# Side-chain recognition between a nanobody and RfbM

A tryptophan stands out in this site on the archaeal mannose-1-phosphate guanylyltransferase RfbM. It ends a strand near the target's C terminus, and the CDR3 of the starting nanobody lay alongside that strand, backbone to backbone. Nothing here was measured: the structures were predicted, and each effect came from comparing modelled interfaces.

Target sequence: MSLVRRDSEVGREQAAGARKTYIQWLIDRRDGAPNFELRKFTLEPGGEIPAHLHPDIEHEQYVLRGEYTITLDGKPYKVGPGTAIFIPANTVHSYRNDGDEPAEFLCIIPRREKYGVVWVEEERGSR

Starting nanobody sequence: QVQLVESGGGLVQPGGSLRLSCAASGFTIGDASMTWVRQAPGKGPEWIATIFDSGRTNYADSTKGRFTISRDNAKNTLYLQMTSLKPEDTALYYCARVQISEDPFSGKNYRGPGTQVTVSS

Modelled complex:
């Protein structure tokens, strides 16, 4: 069944394993989406997703608001609104908002029954 | 308790070979997908290879054709066979278990402390 809603209707969760980073599952399996899940991420100032990889999923991302640094296989890229990002499976990636404004991006992943993740950066300290 | 312990690193000349081992305890390695990652001084972590629970393998382009991931389920041990080693392969190598969940951010990180590989003449 088709669906139209505003992102304000979708609950905002703190992304596990991340710092000052929130996720909204805008359209996912609970809506009957068979192939893809559409998520919106918010990196507050100082927000961070530590380095990790996924062996069997890719990401397609699109920056909506603000600026942040994405690091792909150790190479940093400062990105802003209108930037499209392709992250193949097994690409080590991390995110950091060193600015004083929130940043937001869309992220599409393939739907899987379960997801694999390998966290490769542990030295950021636990909170 | 889940533990991973790497061994087999050391000093090797360019063009040489080395086999790294990753001994697993607290889980059955054949039921997991396992990965090798390396980190060179002053660089970010780099994925090397994954062996899936199915036995399917995948390799980074930088080491494809030179490195082989394998496992021995009877010994509960993961391996990385490295050949044609180059100075650029100098790094700390560690193994990790792929975490499986319904949320790609959840789960506990299970990796070993790593073994150093140094390729120098």
């Amino acid at each position: 069944m088709s669906l139209v809603r505003r992102d304000s209707e979708v609950g905002r969760e703190q992304a596990a394993g991340a710092r000052k980073t929130y996720i909204q599952w805008l359209i996912d399996r609970r809506d009957g989406a068979p192939n893809f899940e559409l998520r919106k991420f918010t990196l507050e100032p100082g927000g961070e997703i530590p380095a990790h990889l996924h062996p069997d999923i890719e990401h397609e991302q699109y920056v909506l608001r603000g600026e942040y640094t994405i690091t792909l296989d150790g190479k940093p890229y400062k990105v802003g609104p209108g930037t499209a990002i392709f992250i193949p499976a097994n690409t080590v990636h991390s995110y950091r908002n060193d600015g004083d404004e929130p940043a937001e991006f869309l992220c599409i992943i393939p739907r899987r029954e379960k997801y694999g993740v390998v966290w490769v950066e542990e030295e950021r300290g636990s909170r | 308790q889940v533990q991973l312990v790497e061994s087999g690193g050391g000093l090797v000349q360019p063009g040489g070979s080395l086999r790294l081992s990753c001994a697993a305890s607290g889980f059955t390695i054949g039921d997991a997908s396992m990965t090798w990652v390396r980190q060179a001084p002053g660089k970010g972590p780099e994925w090397i290879a994954t062996i899936f629970d199915s036995g399917r393998t995948n390799y980074a382009d930088s080491t494809k054709g030179r490195f082989t991931i394998s496992r021995d389920n009877a010994k509960n041990t993961l391996y990385l066979q490295m050949t044609s080693l180059k100075p650029e392969d100098t790094a700390l190598y560690y193994c990790a278990r792929v975490q499986i969940s319904e949320d790609p951010f959840s789960g506990k990180n299970y990796r070993g402390p790593g073994t150093q590989v140094t390729v120098s003449s």

Numbering is sequential along each chain and follows no antibody scheme. The target's tryptophan, Trp119, met binder Phe105, while binder Gln99 and Ser101 paired with target Val117 and Tyr115. Nearby, binder Trp47 and Phe52 covered target loops bearing Leu53, Pro55 and Asn90. Each trial made one substitution in the working design, the best sequence up to that point, and was judged against it.

## Trial 1: Q99A

Binder Gln99, in CDR3, formed a backbone hydrogen bond with target Val117 and also rested against that residue. The Q99A variant was predicted to engage the target more strongly than the starting nanobody did, and it became the working design.

Alanine kept the hydrogen bond but gave up the packing, and a salt bridge between binder Arg111 and target Glu122 disappeared. These losses did not explain the gain, though they suggested that the backbone was the useful part of this position.

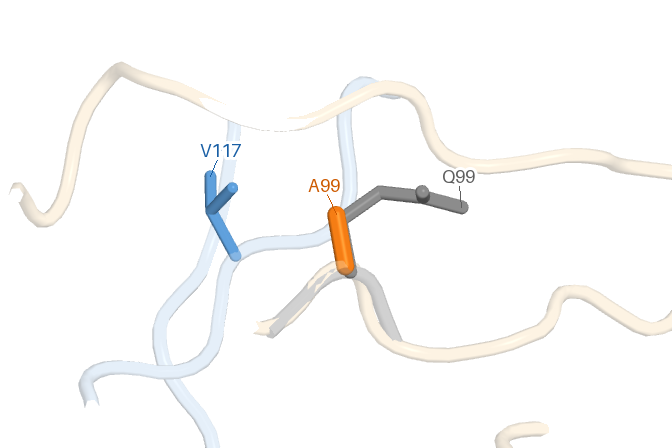
Q99A beside target Val117, with the old side chain in gray, the new one in orange and the target in blue. These views use one predicted model apiece and draw its polar contacts as dashes; the text counts only contacts that most of the models share.

## Trial 2: S106T

S106T added a methyl group to a CDR3 serine that only grazed target Ala16 and Val117. Predicted binding held, and the working design kept serine. Threonine brushed the same residues just as lightly, so the methyl group probably found little surface to bury.

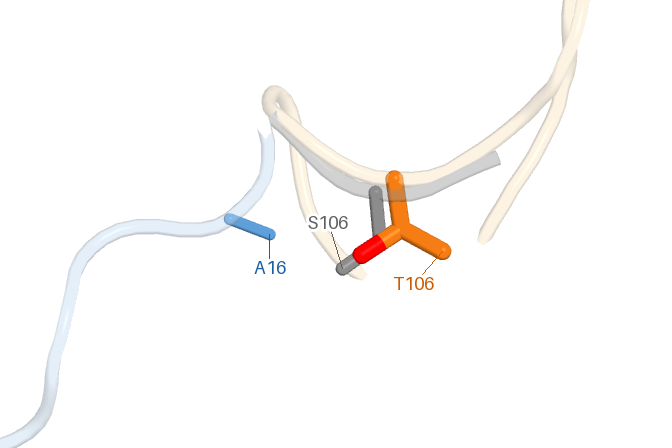
S106T with target Ala16.

## Trial 3: S33D

S33D placed a negative charge in CDR1, where serine had no consistent contact with the target. After the substitution, expected affinity was about level with that of the working design, which stayed unchanged. Aspartate found no lasting partner either, and its charge was presumably too far from the target to matter.

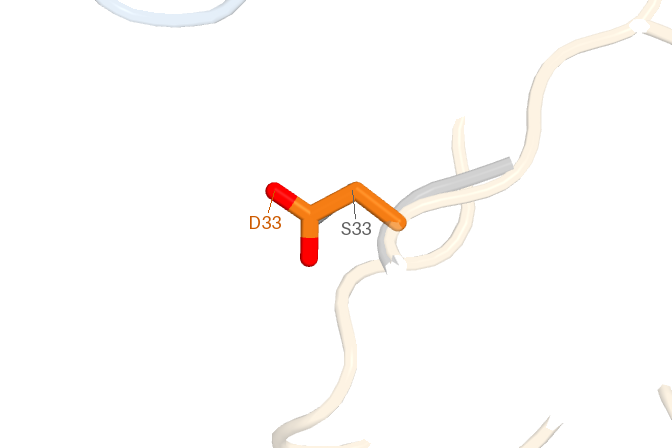
S33D, with no target residue near enough to be drawn.

## Trial 4: V98F

V98F put an aromatic ring in place of a CDR3 valine that nestled against target Pro55, Gly116 and Val118. The computed verdict was far worse, and valine stayed.

The variant could not be placed on the target with confidence, so no new contacts could be assigned. Valine had sat between a target loop and the paired strand, a space probably too tight for phenylalanine.

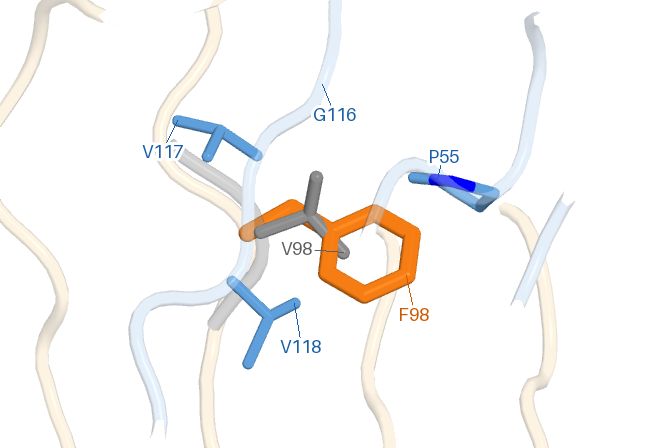
V98F with target Pro55, Gly116, Val117 and Val118.

## Trial 5: P104M

P104M exchanged a rigid CDR3 proline, which lay against target Trp25 and Tyr115, for flexible methionine. The variant was predicted to engage the target about as strongly as the working design did, and was not adopted.

Methionine retained target Tyr115, left Trp25 and reached His54, Ile57 and Ile109. Elsewhere, binder Asn109 lost its packing against target Val118. The new nonpolar contacts may simply have balanced those surrendered.

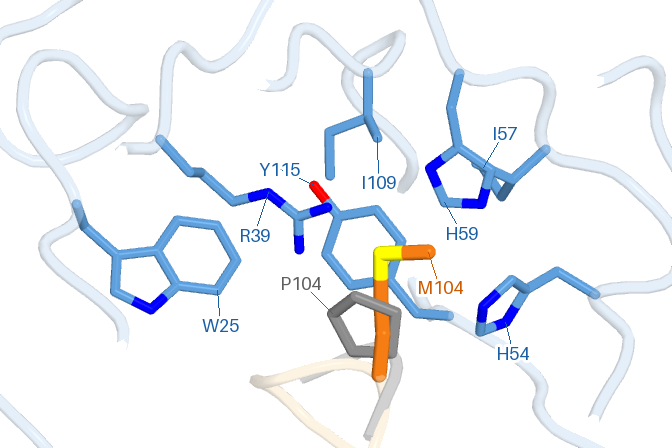
P104M among target residues including Trp25, His54, Ile57, Ile109 and Tyr115.

## Trial 6: T50Y

T50Y enlarged a CDR2 threonine that made only glancing contact with target Pro55 and Asn90. Modelled binding worsened, and threonine was retained. Tyrosine did pack against target Pro55, so the contacts alone did not account for the loss. Its bulk may have hindered the seating of neighbouring binder residues.

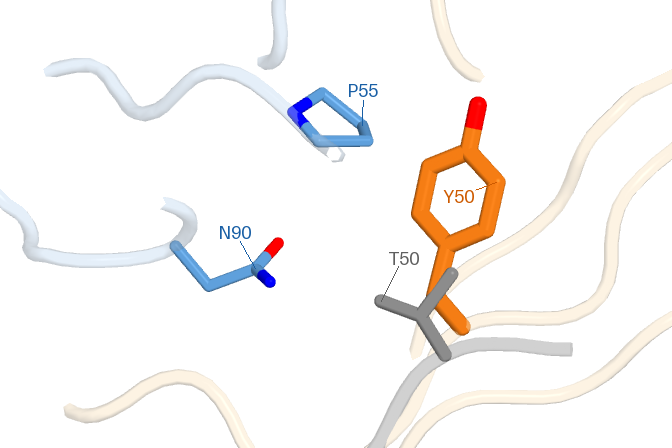
T50Y with target Pro55 and Asn90.

## Trial 7: S101F

S101F introduced a ring at a CDR3 serine whose backbone was hydrogen-bonded to that of target Tyr115. After the substitution, predicted affinity was about the same, and the working design stood.

The hydrogen bond survived, and phenylalanine lay against target Tyr115 and Val117. The binder shifted, however: its Pro104 lost target Tyr115, and its Phe105 lost target Ala16 and Phe41. Packing gained at one position seemed to have been paid for further along the loop.

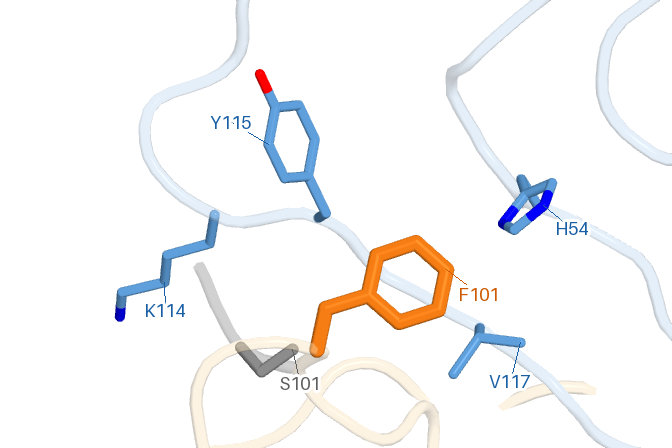
S101F with target His54, Lys114, Tyr115 and Val117.

## Trial 8: I100F

I100F replaced a CDR3 isoleucine that leaned on target Lys114. The prediction was no appreciable difference, and isoleucine remained. Phenylalanine kept the lysine contact and extended to target Tyr115 and Gly116. Either hydrophobic side chain apparently served here, with no evident benefit from the broader contact.

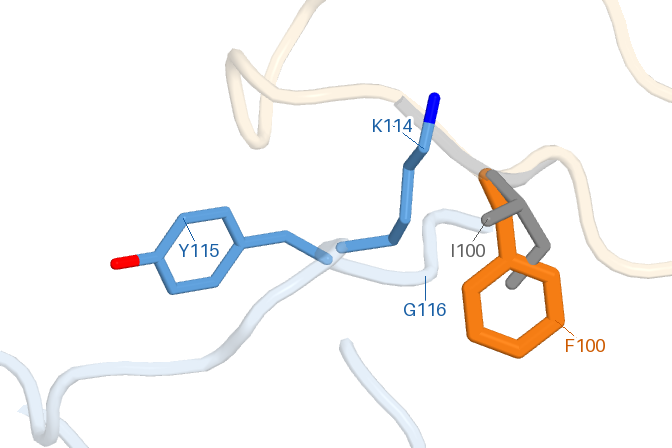
I100F with target Lys114, Tyr115 and Gly116.

## Trial 9: V98L

V98L lengthened by one carbon the CDR3 valine lodged among target Pro55, Gly116 and Val118. The variant was predicted to engage the target far less strongly than the working design did, and was set aside.

As with phenylalanine, no reliable arrangement of the complex emerged. Leucine reaches further than valine and lacks the β-branching that favours an extended backbone. Together, the two results suggested that this position depended on size and shape as well as hydrophobicity.

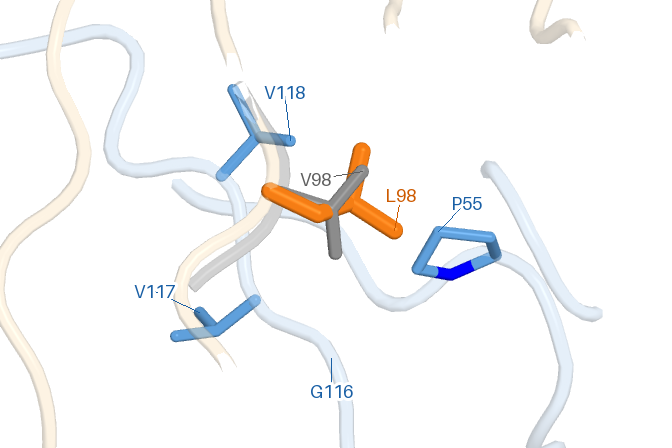
V98L with target Pro55, Gly116, Val117 and Val118.

## Trial 10: P104E

P104E brought a carboxylate to the CDR3 position where proline touched target Trp25 and Tyr115. Computed binding held, and the working design kept proline.

Glutamate formed a salt bridge with target Arg39 and lay against His54 and Tyr115, while binder Phe105 lost contact with target Ile49. The charge pair may have offset the lost packing and the cost of drawing a carboxylate partly out of water.

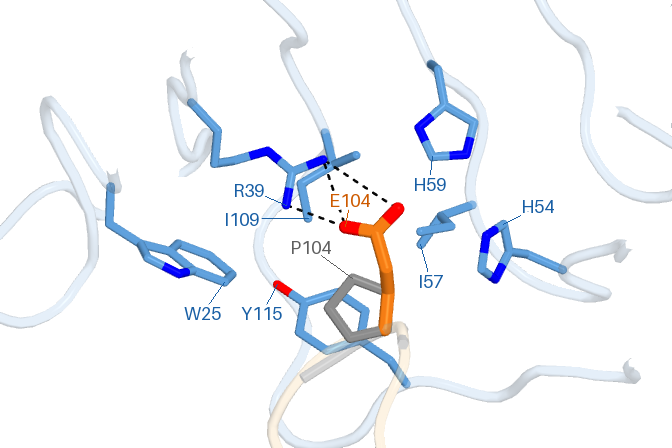
P104E among target residues including Trp25, Arg39, His54 and Tyr115.

## Trial 11: D103Q

D103Q removed the charge from a CDR3 residue that skimmed target Trp25 and Tyr115. After the substitution, expected affinity was on a par with that of the working design, so aspartate stayed. Glutamine made only faint contact with target Tyr115, consistent with a side chain that contributed little in either form.

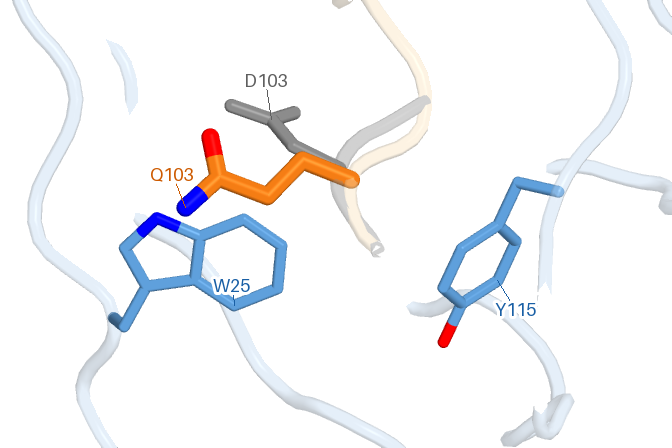
D103Q with target Trp25 and Tyr115.

## Trial 12: G107I

G107I installed a branched side chain at a CDR3 glycine that lay just within reach of target Trp119. The computed verdict was worse, and glycine was kept.

Isoleucine made no persistent contact with the target. Glycine permits backbone angles that isoleucine resists, so the substitution may have strained the loop without supplying any packing in return.

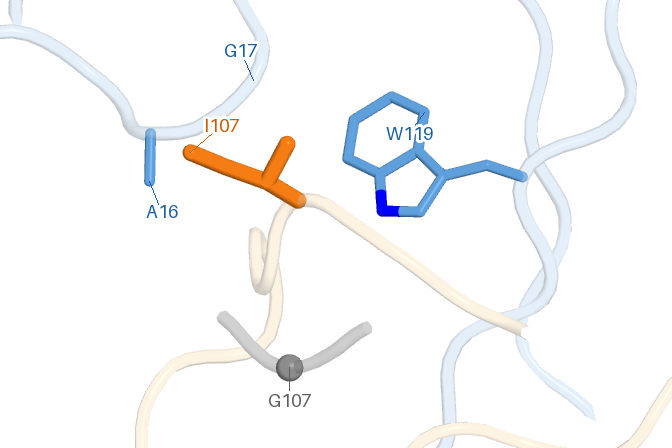
G107I with target Ala16, Gly17 and Trp119, the old binder laid onto the new pose.

## Trial 13: F105L

F105L substituted a smaller, aliphatic side chain for the CDR3 phenylalanine seated among target Ala16, Phe41, Ile49 and Trp119. The variant was predicted to engage the target more strongly than the working design did, and F105L was carried forward with Q99A.

Leucine preserved those contacts and added target His52. The backbone of binder Gly107 also gained a hydrogen bond to target Trp119, and binder Pro45, in the framework, met target Glu122. Leucine probably fitted this largely hydrophobic pocket more comfortably than the flat ring, letting the adjoining loop settle.

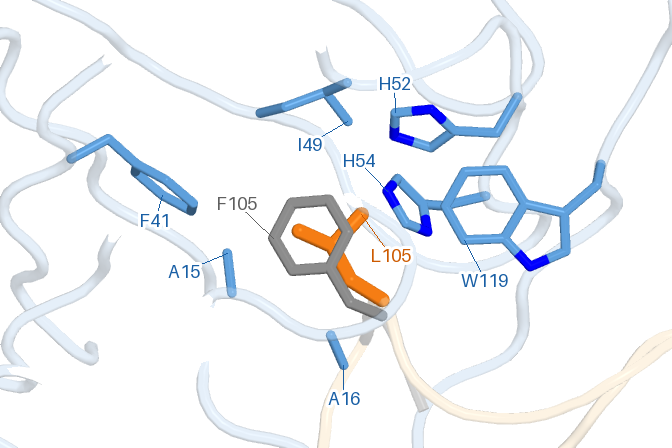
F105L among target residues including Ala16, Phe41, Ile49, His52 and Trp119.

## Trial 14: N109W

N109W placed an indole at a CDR3 asparagine that lay against target Val118 and Trp119 and hydrogen-bonded to the latter's backbone. Predicted binding worsened, and the working design was unchanged.

The new tryptophan touched target Trp119 and Glu122, but the hydrogen bond and the Val118 contact were gone. Binder Pro45 also parted from target Glu121 and Glu122. The large ring seemed to displace a close polar interaction and hold the neighbouring framework away.

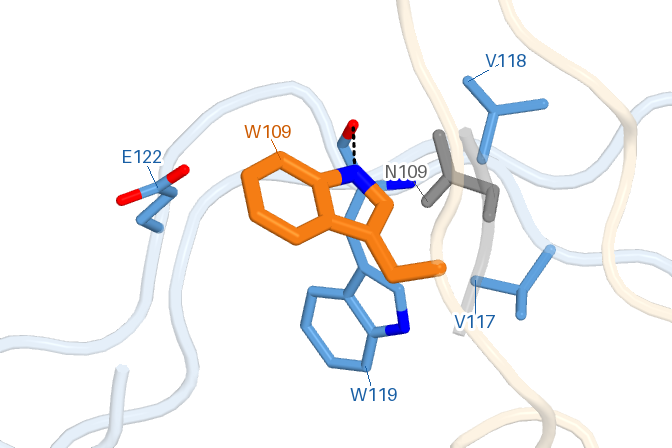
N109W with target Val117, Val118, Trp119 and Glu122.

## Trial 15: P104G

P104G removed the CDR3 proline ring, which in the current working design contacted target Trp25, Ile57, Ile109 and Tyr115. After the substitution, the binder showed a predicted loss in affinity, and proline stayed.

Glycine merely brushed target His52, His54, Tyr115 and Val117. Binder Asp103 gained packing against target Trp25 and a backbone hydrogen bond to Arg39, but binder Val37 lost target Val120 and binder Leu105 lost target Ala16. Vacated hydrophobic surface was a likely cause, perhaps compounded by a looser loop.

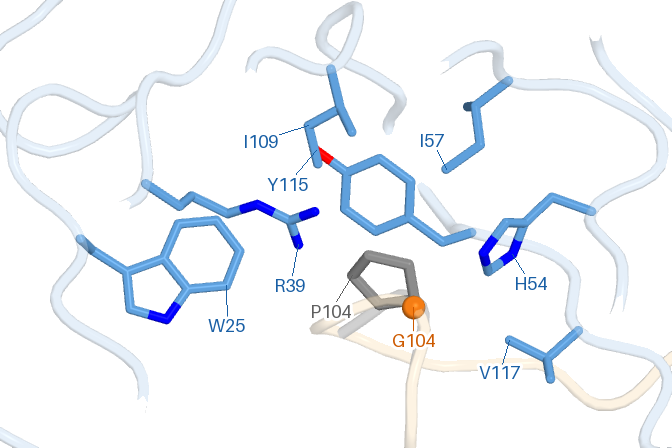
P104G among target residues including Trp25, Ile57, Ile109 and Tyr115.

## Trial 16: P104E

P104E was now made beside binder Leu105, replacing the proline that rested on target Trp25, Ile57, Ile109 and Tyr115. The computed verdict was far worse, and the substitution was dropped.

Glutamate held no stable contact with the target, and the earlier salt bridge to its Arg39 was absent. Binder Pro45, Ile100 and Leu105 lost target Glu121, Lys114 and Phe41, respectively. Only F105L distinguished this background from that of trial 10, where the same substitution had been neutral. Leucine may have seated the loop in a way that left the carboxylate unable to reach a compensating charge.

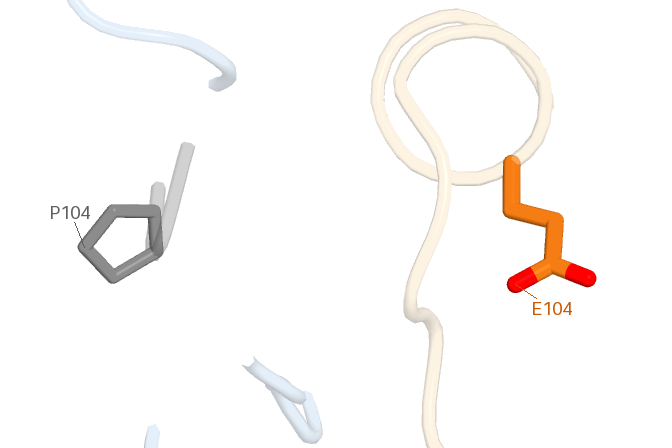
P104E, with the old binder laid onto the new pose and no target residue near enough to be drawn.

## Trial 17: N109T

N109T put threonine in place of the CDR3 asparagine that touched target Val118 and Trp119 and bonded to the Trp119 backbone. The variant was predicted to engage the target more strongly than the working design did, and it was adopted.

Threonine made the same packing contacts and hydrogen bond, so these did not explain the gain. Its β-branched shape may have steadied an extended backbone while preserving the polar interaction that tryptophan had lost.

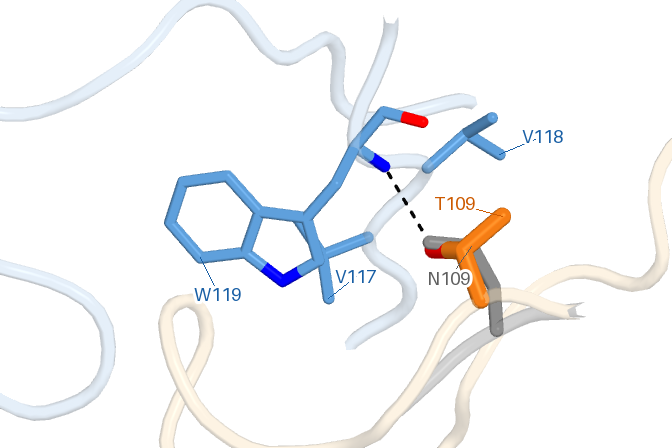
N109T with target Val117, Val118 and Trp119.

## The design with Q99A, F105L and N109T

The best design overall combined Q99A, F105L and N109T. Its predicted binding was far better than that of the starting nanobody, and its interface was modelled with confidence.

Final sequence: QVQLVESGGGLVQPGGSLRLSCAASGFTIGDASMTWVRQAPGKGPEWIATIFDSGRTNYADSTKGRFTISRDNAKNTLYLQMTSLKPEDTALYYCARVAISEDPLSGKTYRGPGTQVTVSS

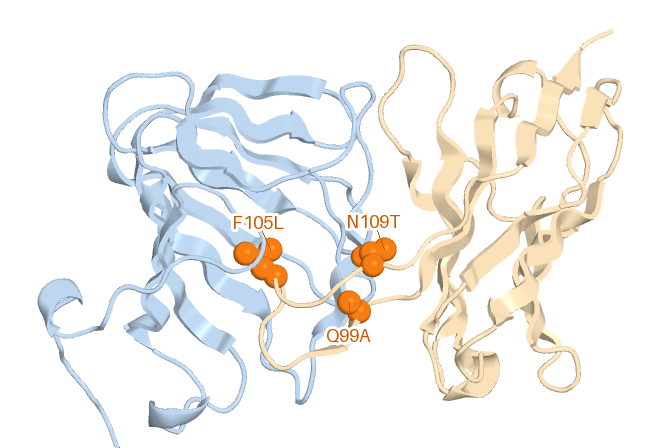
The whole final complex, with the target in pale blue, the binder in pale orange and the side chains changed by Q99A, F105L and N109T as orange spheres.

## What this target wanted from a binder

The predictions favoured a CDR3 that followed the target strand from Tyr115 to Trp119, held by hydrogen bonds from binder positions 99, 101, 107 and 109. Compact side chains suited this arrangement: valine at 98, alanine at 99, glycine at 107 and threonine at 109. Leucine was preferred to phenylalanine at 105, in the pocket lined by target Phe41, Ile49 and Trp119, and nothing tried at 104 surpassed proline against target Trp25 and Tyr115.

Around this core, binder Thr35, Val37 and Pro45 covered target Val118 and Val120, binder Trp47 and Phe52 met the target loops, and binder Arg56 formed a salt bridge with target Asp56. These positions were not varied, so their preferences remained untested.

The predictions weighed most heavily against larger side chains at binder position 98 and against glutamate at 104 beside Leu105, a case in which tolerance in one background did not carry over to another. They also disfavoured glycine at 104 and bulky residues at 50, 107 and 109. The substitutions at 33, 100, 101, 103 and 106 made little difference. At this site, modelled binding rewarded close fit and preserved hydrogen bonds more than added bulk.